Designing a minibinder against the N-terminal strand of YncA

The target is YncA, a bacterial N-acyltransferase, an enzyme that transfers acyl groups onto amines. The binder is a minibinder of 82 residues.

Target sequence, YncA: MAVTIVEMDRALLGEALDVYRYYVENSTATFQISRPTKADMEKLLFFPQEKTEQYRSFALLEDSVFAGYGLVTRFKSREAYDTTAEVTVYLHPRATGKGYGALMLAHLETFARERGMHSLVAQISAENEASCKLFARAGYSLCARYHEVGRKFDRWLDLVCYEKQLD

Starting binder sequence: RSRAPTFSIDFDGDGSPEAIQELYEEILRAADRGARLITVTYRYSRREAAQARQFARIMEALAPDLERKGVRLVVILATRRQ

Here is the predicted structure of the unmutated complex.
């Protein structure tokens, strides 16, 4: 089978939304609790208030079937942060365990480097072992842990941050 | 850590059968040298979106043969900046 990575297209919005809803409802991979709307997902994927070409969303397809998405997004709003982007990867549950996260992340890094980013940051639920391993194996360093900054499913959640400088 | 050898190709051909054949031969040469993950990047303008989709379908058709030879194919469809 072939793996294709392409810029996100609004035609795939519904499939991306279904993947995100799965993780919202069934995991702590996101701290969102309420069911995302199509409008919420459109904002997450297409950044209507960003006027720069430094940020982008991508789809990963397995033989033309939607398998996940990845994001390069604004890290923080103040201008001194503009050389840093946040990266995010979500895979359809049936597409996990096939190395696709690493393929998407490598692409996100290439895109970010081409856009002049100095640093990438991932913010991950501490209990999301697959995501933590993905970033560690890609050469990211664990740089922060916030204790009990989230609450979902009636339990307290820690957030970890991973970082990588692109030189 | 054990990592499969990789190779990256920037495809700038016109999508003709000749350009596709040359690309396929380049992929096979990389595989003969030991590459097991081959990434092909196709850069296109938005006016060429249909051509980019056709390119991806061609690569999809080639992937089973490459997989039998131990090669994973990754296709990147990237828009050109204006």
């Amino acid at each position: 089978m072939a793996v294709t990575i392409v810029e996100m297209d609004r035609a795939l919005l519904g499939e991306a939304l279904d993947v995100y809803r799965y993780y919202v409802e069934n995991s702590t991979a996101t701290f969102q609790i309420s069911r995302p709307t199509k409008a919420d997902m459109e904002k997450l994927l297409f950044f209507p208030q960003e006027k720069t070409e430094q940020y982008r969303s991508f789809a990963l397809l397995e033989d033309s079937v939607f398998a996940g998405y990845g994001l390069v997004t604004r890290f923080k709003s103040r201008e001194a942060y503009d050389t840093t982007a946040e990266v995010t990867v979500y895979l359809h549950p049936r597409a996990t365990g096939k190395g696709y996260g690493a393929l998407m992340l490598a692409h996100l890094e290439t895109f970010a480097r081409e856009r002049g980013m100095h640093s990438l940051v991932a913010q991950i639920s501490a209990e999301n072992e697959a995501s933590c391993k993905l970033f560690a194996r890609a050469g990211y360093s664990l740089c922060a842990r916030y204790h009990e900054v989230g609450r979902k499913f009636d339990r307290w959640l820690d957030l970890v941050c991973y970082e990588k400088q692109l030189d | 850590r054990s990592r499969a050898p990789t190779f990256s190709i920037d495809f700038d051909g016109d999508g003709s059968p000749e350009a596709i054949q040359e690309l396929y031969e380049e992929i096979l040469r990389a595989a003969d040298r030991g590459a097991r993950l081959i990434t092909v990047t196709y850069r296109y303008s938005r006016r060429e979106a249909a051509q980019a989709r056709q390119f991806a379908r061609i690569m999809e058709a080639l992937a089973p043969d490459l997989e039998r030879k131990g090669v994973r194919l990754v296709v990147i469809l990237a828009t050109r900046r204006q």

The site poses a mixed chemical problem. At its center is the target's first strand, A2 to E7, whose backbone can pair with a strand from the binder. Beside it lies a helix offering L103, H107, T110 and F111, a largely greasy surface with some polar character. Around these sit charged groups: E114 and R115 at the end of that helix, D63 and S64 in a loop, and E53, R56 and F58 nearby. A binder has to pair with the strand, cover the greasy patches, and place its charges where they meet opposites.

The starting design does this with its third strand, residues 72 to 79. L73, V75 and L77 pair with the target strand through their backbones, while V74 and I76 reach toward the helix. The binder's second helix adds E60, A63 and E67 near the start of the target chain, and R43 on its second strand forms a salt bridge with target E114.

Every structure and outcome here is a computational prediction; nothing has been measured in the laboratory. Each round changes the best design so far, and its swaps are kept only if predicted affinity rises.

1. Round one makes two swaps, E60N on the second helix and I76L on the third strand. Predicted affinity is much lower, and neither is kept. In the best design so far, E60 hydrogen-bonds to target S64 but sits close to D63, which carries the same negative charge. I76 packs against target I5 and H107. Asparagine removes the charge, and leucine is greasy like isoleucine but differently branched. The model cannot place the changed binder with confidence, so its new contacts cannot be read, nor can the loss be assigned to either swap.

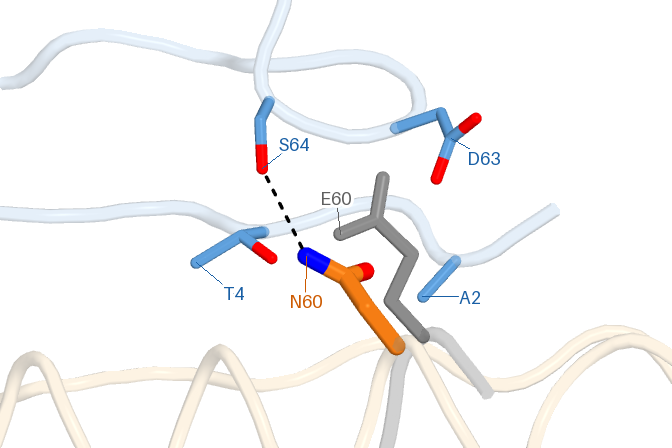
E60N in close-up, with the old side chain in gray, the new one in orange, and target residues A2, T4, D63 and S64 in blue. Dashes in these pictures mark polar contacts in a single prediction; some don't hold up in repeat predictions, and the text doesn't count them.

2. E60K is the only swap in this round, and it reverses the charge at that helix position. Predicted affinity is lower, so E60 stays. On paper the idea is attractive, since lysine should suit D63 better than glutamate does. K60 does lie against D63 and A2 and hydrogen-bonds to the backbone of D63. But the bond to S64 is gone, and nearby A63 and I76 lose their packing on M1 and I5. A likely reading is that the better charge match does not repay those losses.

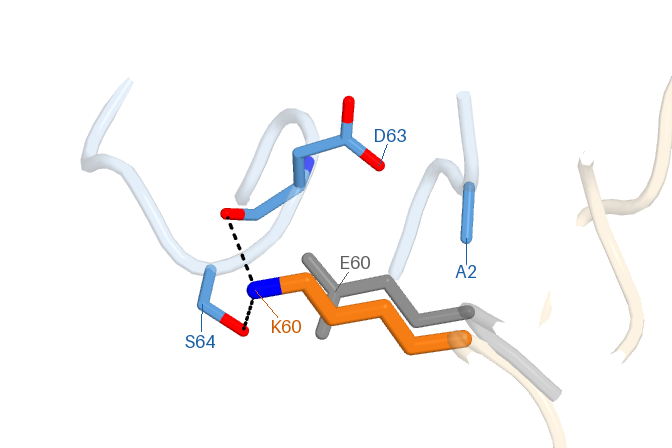
E60K beside target residues A2, D63 and S64.

3. Two swaps on the third strand come next, V74T and L77I. The result is a much lower predicted affinity, and the best design so far is unchanged. V74 packs on target L103, while L77 covers T4 and V6 and pairs with I5 through its backbone. Threonine is close to valine in size but more polar, which probably suits greasy L103 less well. L77I is a milder change, from one greasy side chain to another. With no trustworthy placement of the new binder, the two effects cannot be separated.

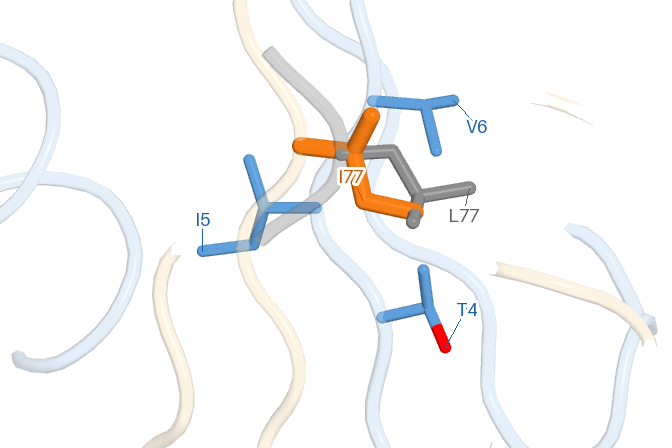
L77I beside target residues T4, I5 and V6.

4. This round brings in two large aromatic side chains, V75W and I76F. Predicted affinity is much lower, and both are dropped. V75 sits in the middle of the strand pairing, bonded through its backbone to V3 and I5 and resting on T4; I76 beside it packs on I5 and H107. Tryptophan is far bulkier than valine, and phenylalanine is larger than isoleucine. The probable trouble is lack of room, though the model settles on no reliable pose that would show it.

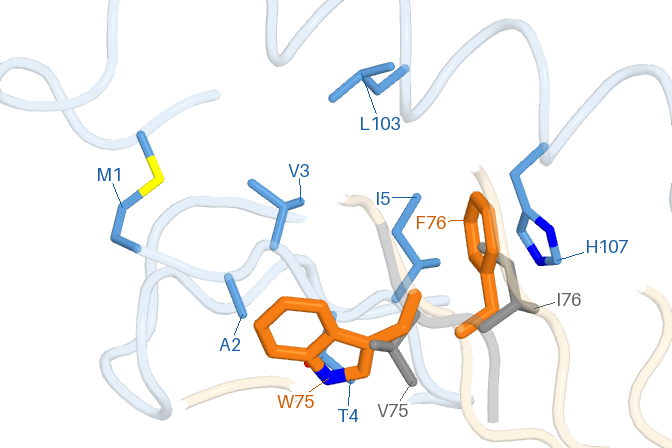
V75W and I76F, with the variant laid onto the earlier design's pose, beside target residues M1, A2, V3, T4, I5, L103 and H107.

5. L73F and I76T are made together. The binder again comes out with much lower predicted affinity, so the earlier residues remain. L73 pairs with target V3 through its backbone, and I76 supplies greasy contact to I5 and H107. Threonine is smaller and more polar than isoleucine, so it probably covers I5 less well, while phenylalanine adds bulk at position 73. The modelled pose is too uncertain to say which change matters more.

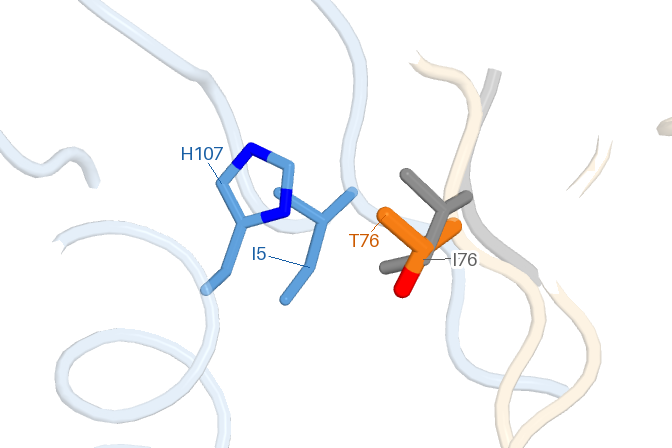
I76T beside target residues I5 and H107.

6. A63L, a single swap on the second helix, exchanges a very small side chain for a larger greasy one. Predicted affinity falls by a large amount, and alanine is retained. A63 rests directly on M1 and A2, at the start of the target chain. More greasy surface might seem welcome beside methionine, but here the extra size probably has nowhere to go. Because this swap stands alone, the loss belongs to it, even though the model offers no dependable view of the new contacts.

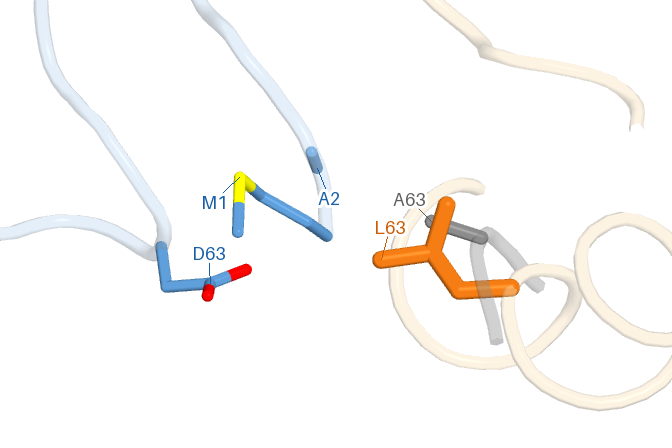
A63L beside target residues M1, A2 and D63.

7. Here R72I and I76M are tried as a pair on the third strand. Predicted affinity is much lower, and the pair is not carried forward. R72 hydrogen-bonds to the backbone of target K98, a bond that isoleucine's side chain cannot make. I76 packs on I5 and H107, where methionine would be longer and more flexible. Either change could disturb the fit, but the binder's position is not confidently modelled, and the round cannot tell them apart.

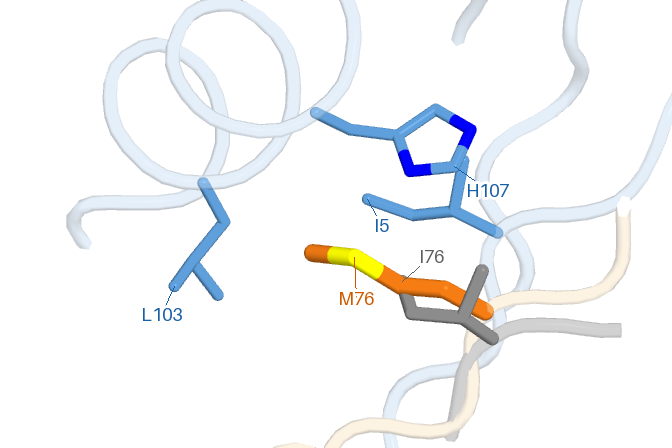
I76M beside target residues I5, L103 and H107.

8. R43P on the second strand is combined with V74I on the third. Predicted affinity is much lower, and the best design so far stands. This time the contacts can be read. R43 had a salt bridge with target E114, and P43, which has no charge, keeps no steady contact with the target. I74 still packs on L103 and also reaches V3. The lost charge pairing is the more likely cause, but the two swaps came together, so V74I is not cleared.

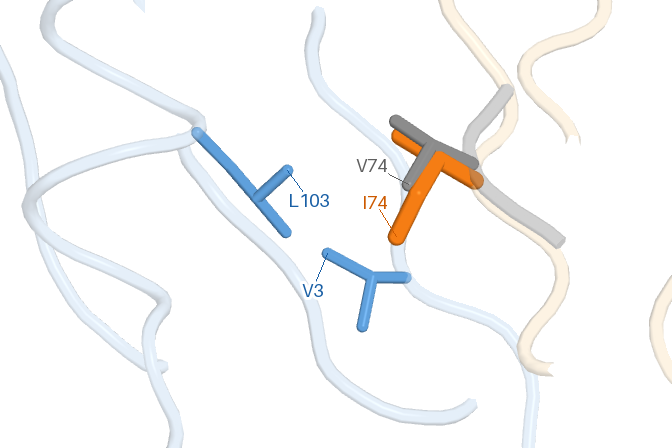
V74I beside target residues V3 and L103.

9. V75I and L77A change two neighbors in the strand pairing. Predicted affinity is much lower, and neither is adopted. I75 keeps every contact of V75: the backbone bonds with V3 and I5, and the packing on T4. A77 still pairs through its backbone, now with both I5 and E7, but no longer packs on T4 and V6. Elsewhere L37 loses L103 and A63 loses M1, while R81 gains a bond to the backbone of E114. The small alanine probably leaves too little greasy cover, although V75I has not been tested alone.

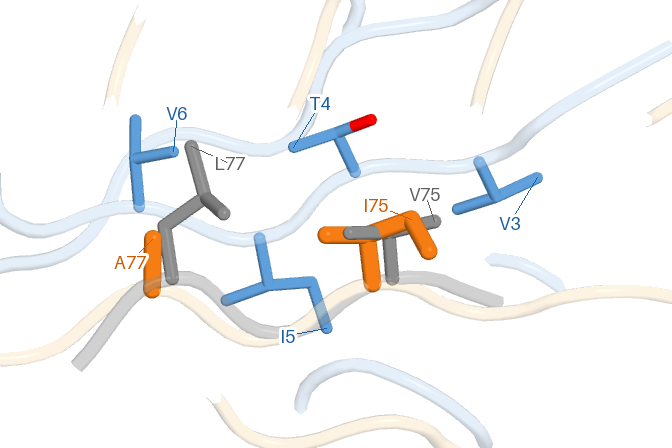
V75I and L77A beside target residues V3, T4, I5 and V6.

10. The swaps are R43K and L77Q. Predicted affinity drops sharply, so both original residues stay. Lysine keeps the positive charge that faces E114, so charge alone would not predict a large loss at 43. Glutamine is about as long as leucine but polar, and it is asked to cover T4 and V6. That mismatch is a reasonable suspect, but the predicted pose is unreliable and R43K cannot be ruled out.

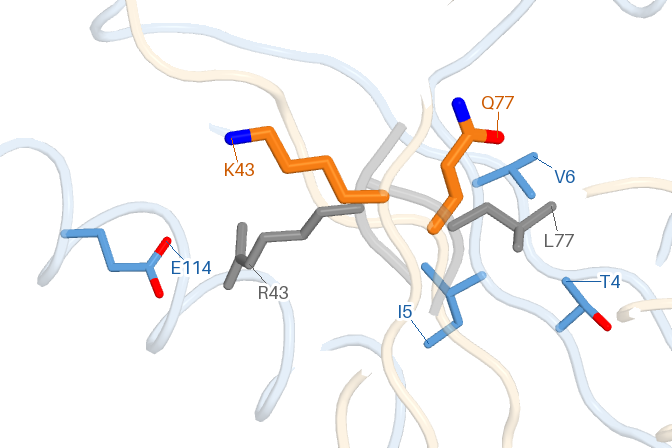
L77Q and R43K beside target residues T4, I5, V6 and E114.

11. I76Y is made alone. Predicted affinity is much lower, and isoleucine keeps its place. I76 is a compact greasy residue packed between target I5 and H107. Tyrosine is larger and carries a polar hydroxyl group, and its bulk is the likelier problem. No firm pose emerges to confirm this, but with nothing else changed, the loss comes from this swap.

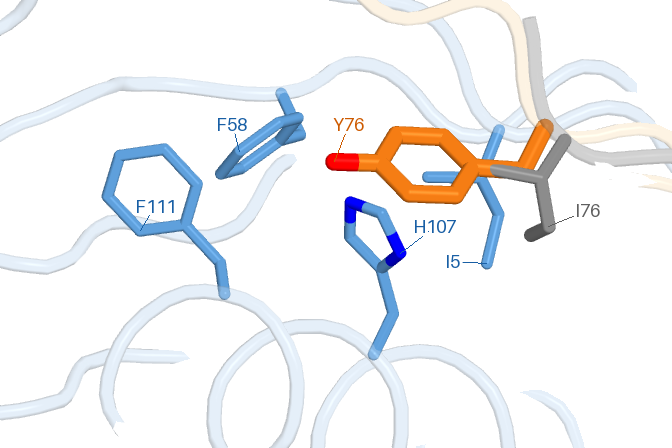
I76Y beside target residues I5, F58, H107 and F111.

12. R72L, at the start of the third strand, is also tested on its own. Predicted affinity is higher, and L72 becomes part of the best design so far. The swap gives up R72's hydrogen bond to the backbone of K98. In return, L72 packs on target M1, greasy against greasy. That contact, made without having to bury a charge, probably outweighs the lost bond.

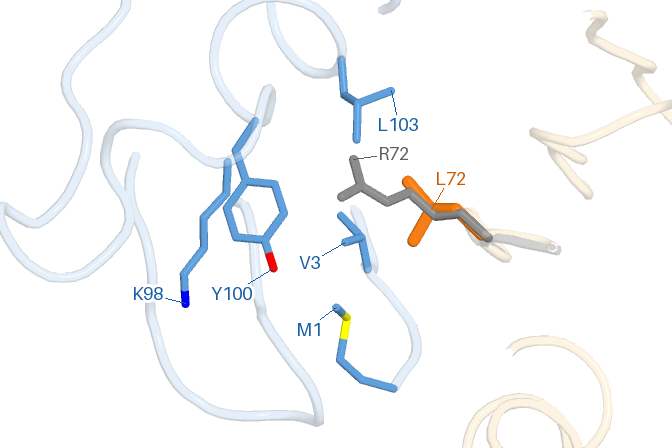
R72L beside target residues M1, V3, K98, Y100 and L103.

13. Starting now from the design with L72, this round makes V74Y and L77A. Predicted affinity is much lower, and both are set aside. V74 packs on L103, and tyrosine would place a much larger, partly polar ring there. L77 covers T4 and V6, which alanine is too short to do as well. Both changes look unfavorable on size alone, but the model is not sure where the binder sits, so their shares of the loss stay unknown.

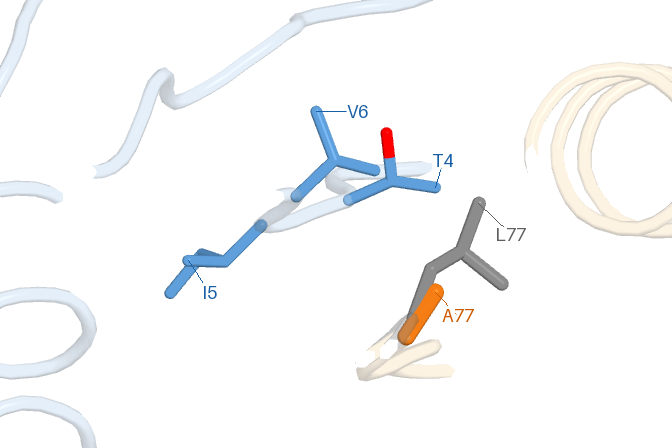
L77A beside target residues T4, I5 and V6.

14. L77R puts a long, charged side chain where leucine was, with no other change. Predicted affinity is much lower, and leucine remains. L77 lies over T4 and V6 while its backbone pairs with I5. Arginine is long enough to reach, but its charge is a poor partner for greasy V6, which probably explains the loss. The model gives no pose firm enough to show where R77 goes.

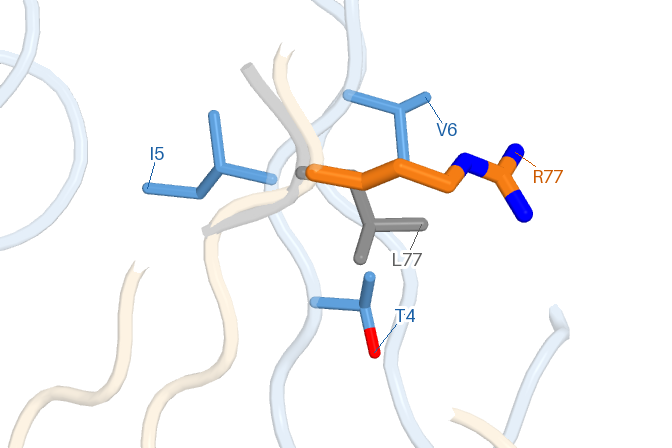
L77R beside target residues T4, I5 and V6.

15. T79P and R80K, at the end of the third strand, are made together. Predicted affinity is higher, and both are carried forward. T79 had hydrogen-bonded to target E7 and packed on it. P79 instead packs on F58, and its backbone bonds to R115. Y44 takes up a hydrogen bond to E7, and Q82 now packs on E53 and bonds to it through its backbone. L77 loses its contact with T4. K80, like R80 before it, has little to do with the target. The new contacts around P79 probably account for the gain, though R80K was not tested separately.

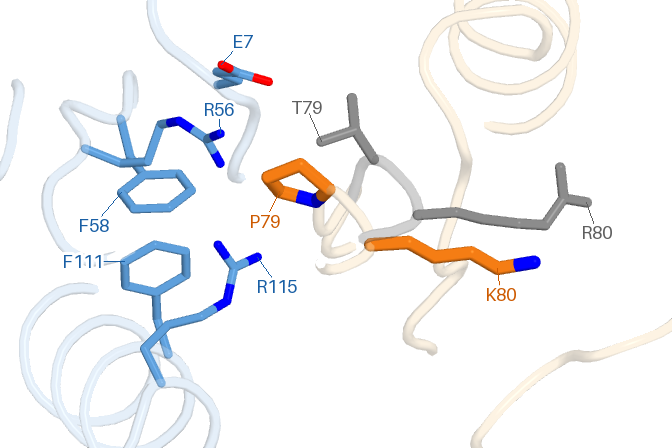
T79P and R80K beside target residues E7, R56, F58, F111 and R115.

16. L72F and L73V alter the first part of the third strand. Predicted affinity is much lower, and both leucines stay. F72 packs on M1 and also on V3, and E60 and V74 gain contacts with A2 and V3. Against that, V73 has only a faint contact with V3, where L73 had a steady backbone pairing. That weakening may be part of the reason, but the contacts do not fully explain so large a drop, and the swaps cannot be separated.

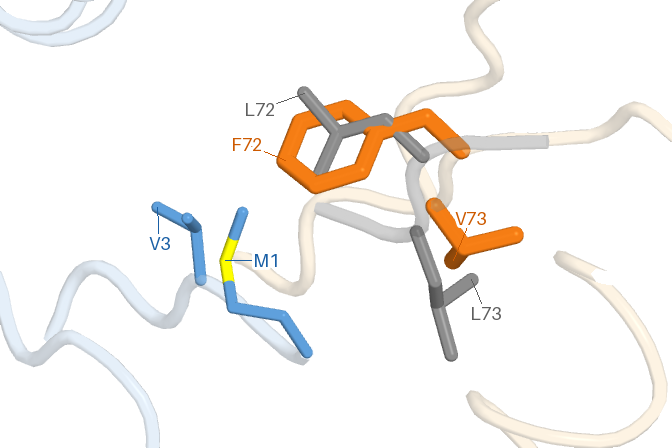
L72F and L73V beside target residues M1 and V3.

17. The swaps are A49K on a helix and A78M on the third strand. Predicted affinity is higher, and the best design so far now includes both. K49 has no steady contact with the target, and neither did A49. Position 78 changes far more: alanine only grazed H107, while M78 packs on H107, T110 and F111. A long, flexible, greasy side chain suits this patch, so M78 is the probable source of the gain. R46 also no longer sits near R56, which carries the same charge.

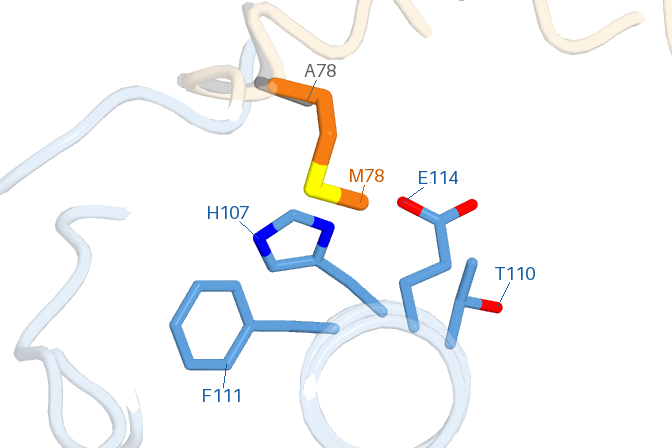
A78M beside target residues H107, T110, F111 and E114.

18. E60Y and L77K are made together. Predicted affinity is lower, and neither replaces the residue before it. E60 had hydrogen bonds to T4 and S64; Y60 keeps the one to T4 and packs on A2 and T4, but loses S64. K77 holds the same listed contacts as L77, the backbone pairing with I5 and the packing on V6. A63 also loses M1. A charged lysine beside greasy V6 is a likely cost, but the contacts alone do not settle which swap does the harm.

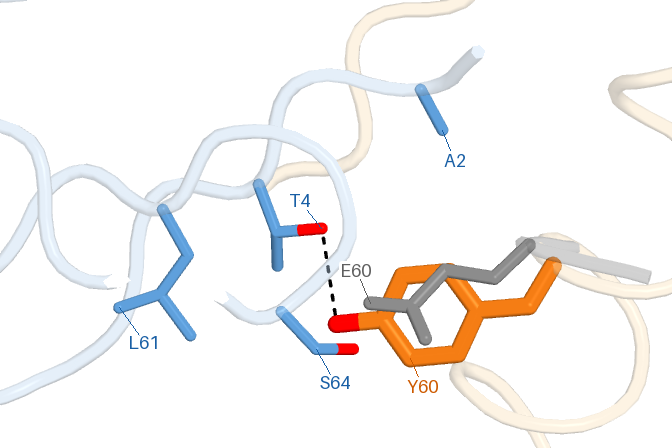
E60Y beside target residues A2, T4, L61 and S64.

The overall best is the design from round seventeen, which carries A49K, R72L, A78M, T79P and R80K. Its predicted affinity is much higher than that of the starting design, and its interface is modelled with confidence.

Final binder sequence: RSRAPTFSIDFDGDGSPEAIQELYEEILRAADRGARLITVTYRYSRREKAQARQFARIMEALAPDLERKGVLLVVILMPKRQ

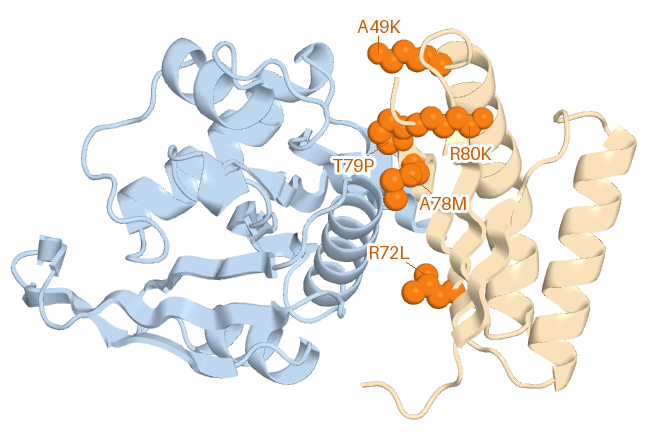
The whole final complex, with the target in pale blue, the binder in pale orange, and the side chains that differ from the start shown as orange spheres.

What does this target want from a binder? The predictions favor a strand that pairs with V3 and I5 through the backbones of L73, V75 and L77. The changes tried at 73 and 75 all accompany large losses, but always alongside another swap, so keeping leucine and valine there is the cautious choice rather than a proven need.

Position 77 gives a firmer lesson. It wants a greasy side chain of leucine's size over V6. Arginine fails there on its own, and isoleucine, alanine, glutamine and lysine all appear in designs with lower predicted affinity. Position 76 favors isoleucine against H107: tyrosine alone is much worse, and no other replacement comes with a gain. Position 74 favors valine on L103, with the doubt that its replacements were never tested alone.

On the second helix, position 63 needs to stay small beside M1 and A2. Position 60 favors glutamate, with its bonds to T4 and S64; lysine alone is worse despite the nearby negative charge of D63. At 43, arginine facing E114 is the safe choice, since proline and lysine both appear in much weaker predicted designs, though each had company.

The gains come where new greasy contact is added at the edges of the strand. Leucine at 72 meets M1, and this is the one gain isolated to a single swap. Methionine at 78 covers H107, T110 and F111, and proline at 79 meets F58, each probably the main contributor to its round. What to avoid is extra bulk in the tight places, at 63 and 76, and charge over the greasy strand at 77.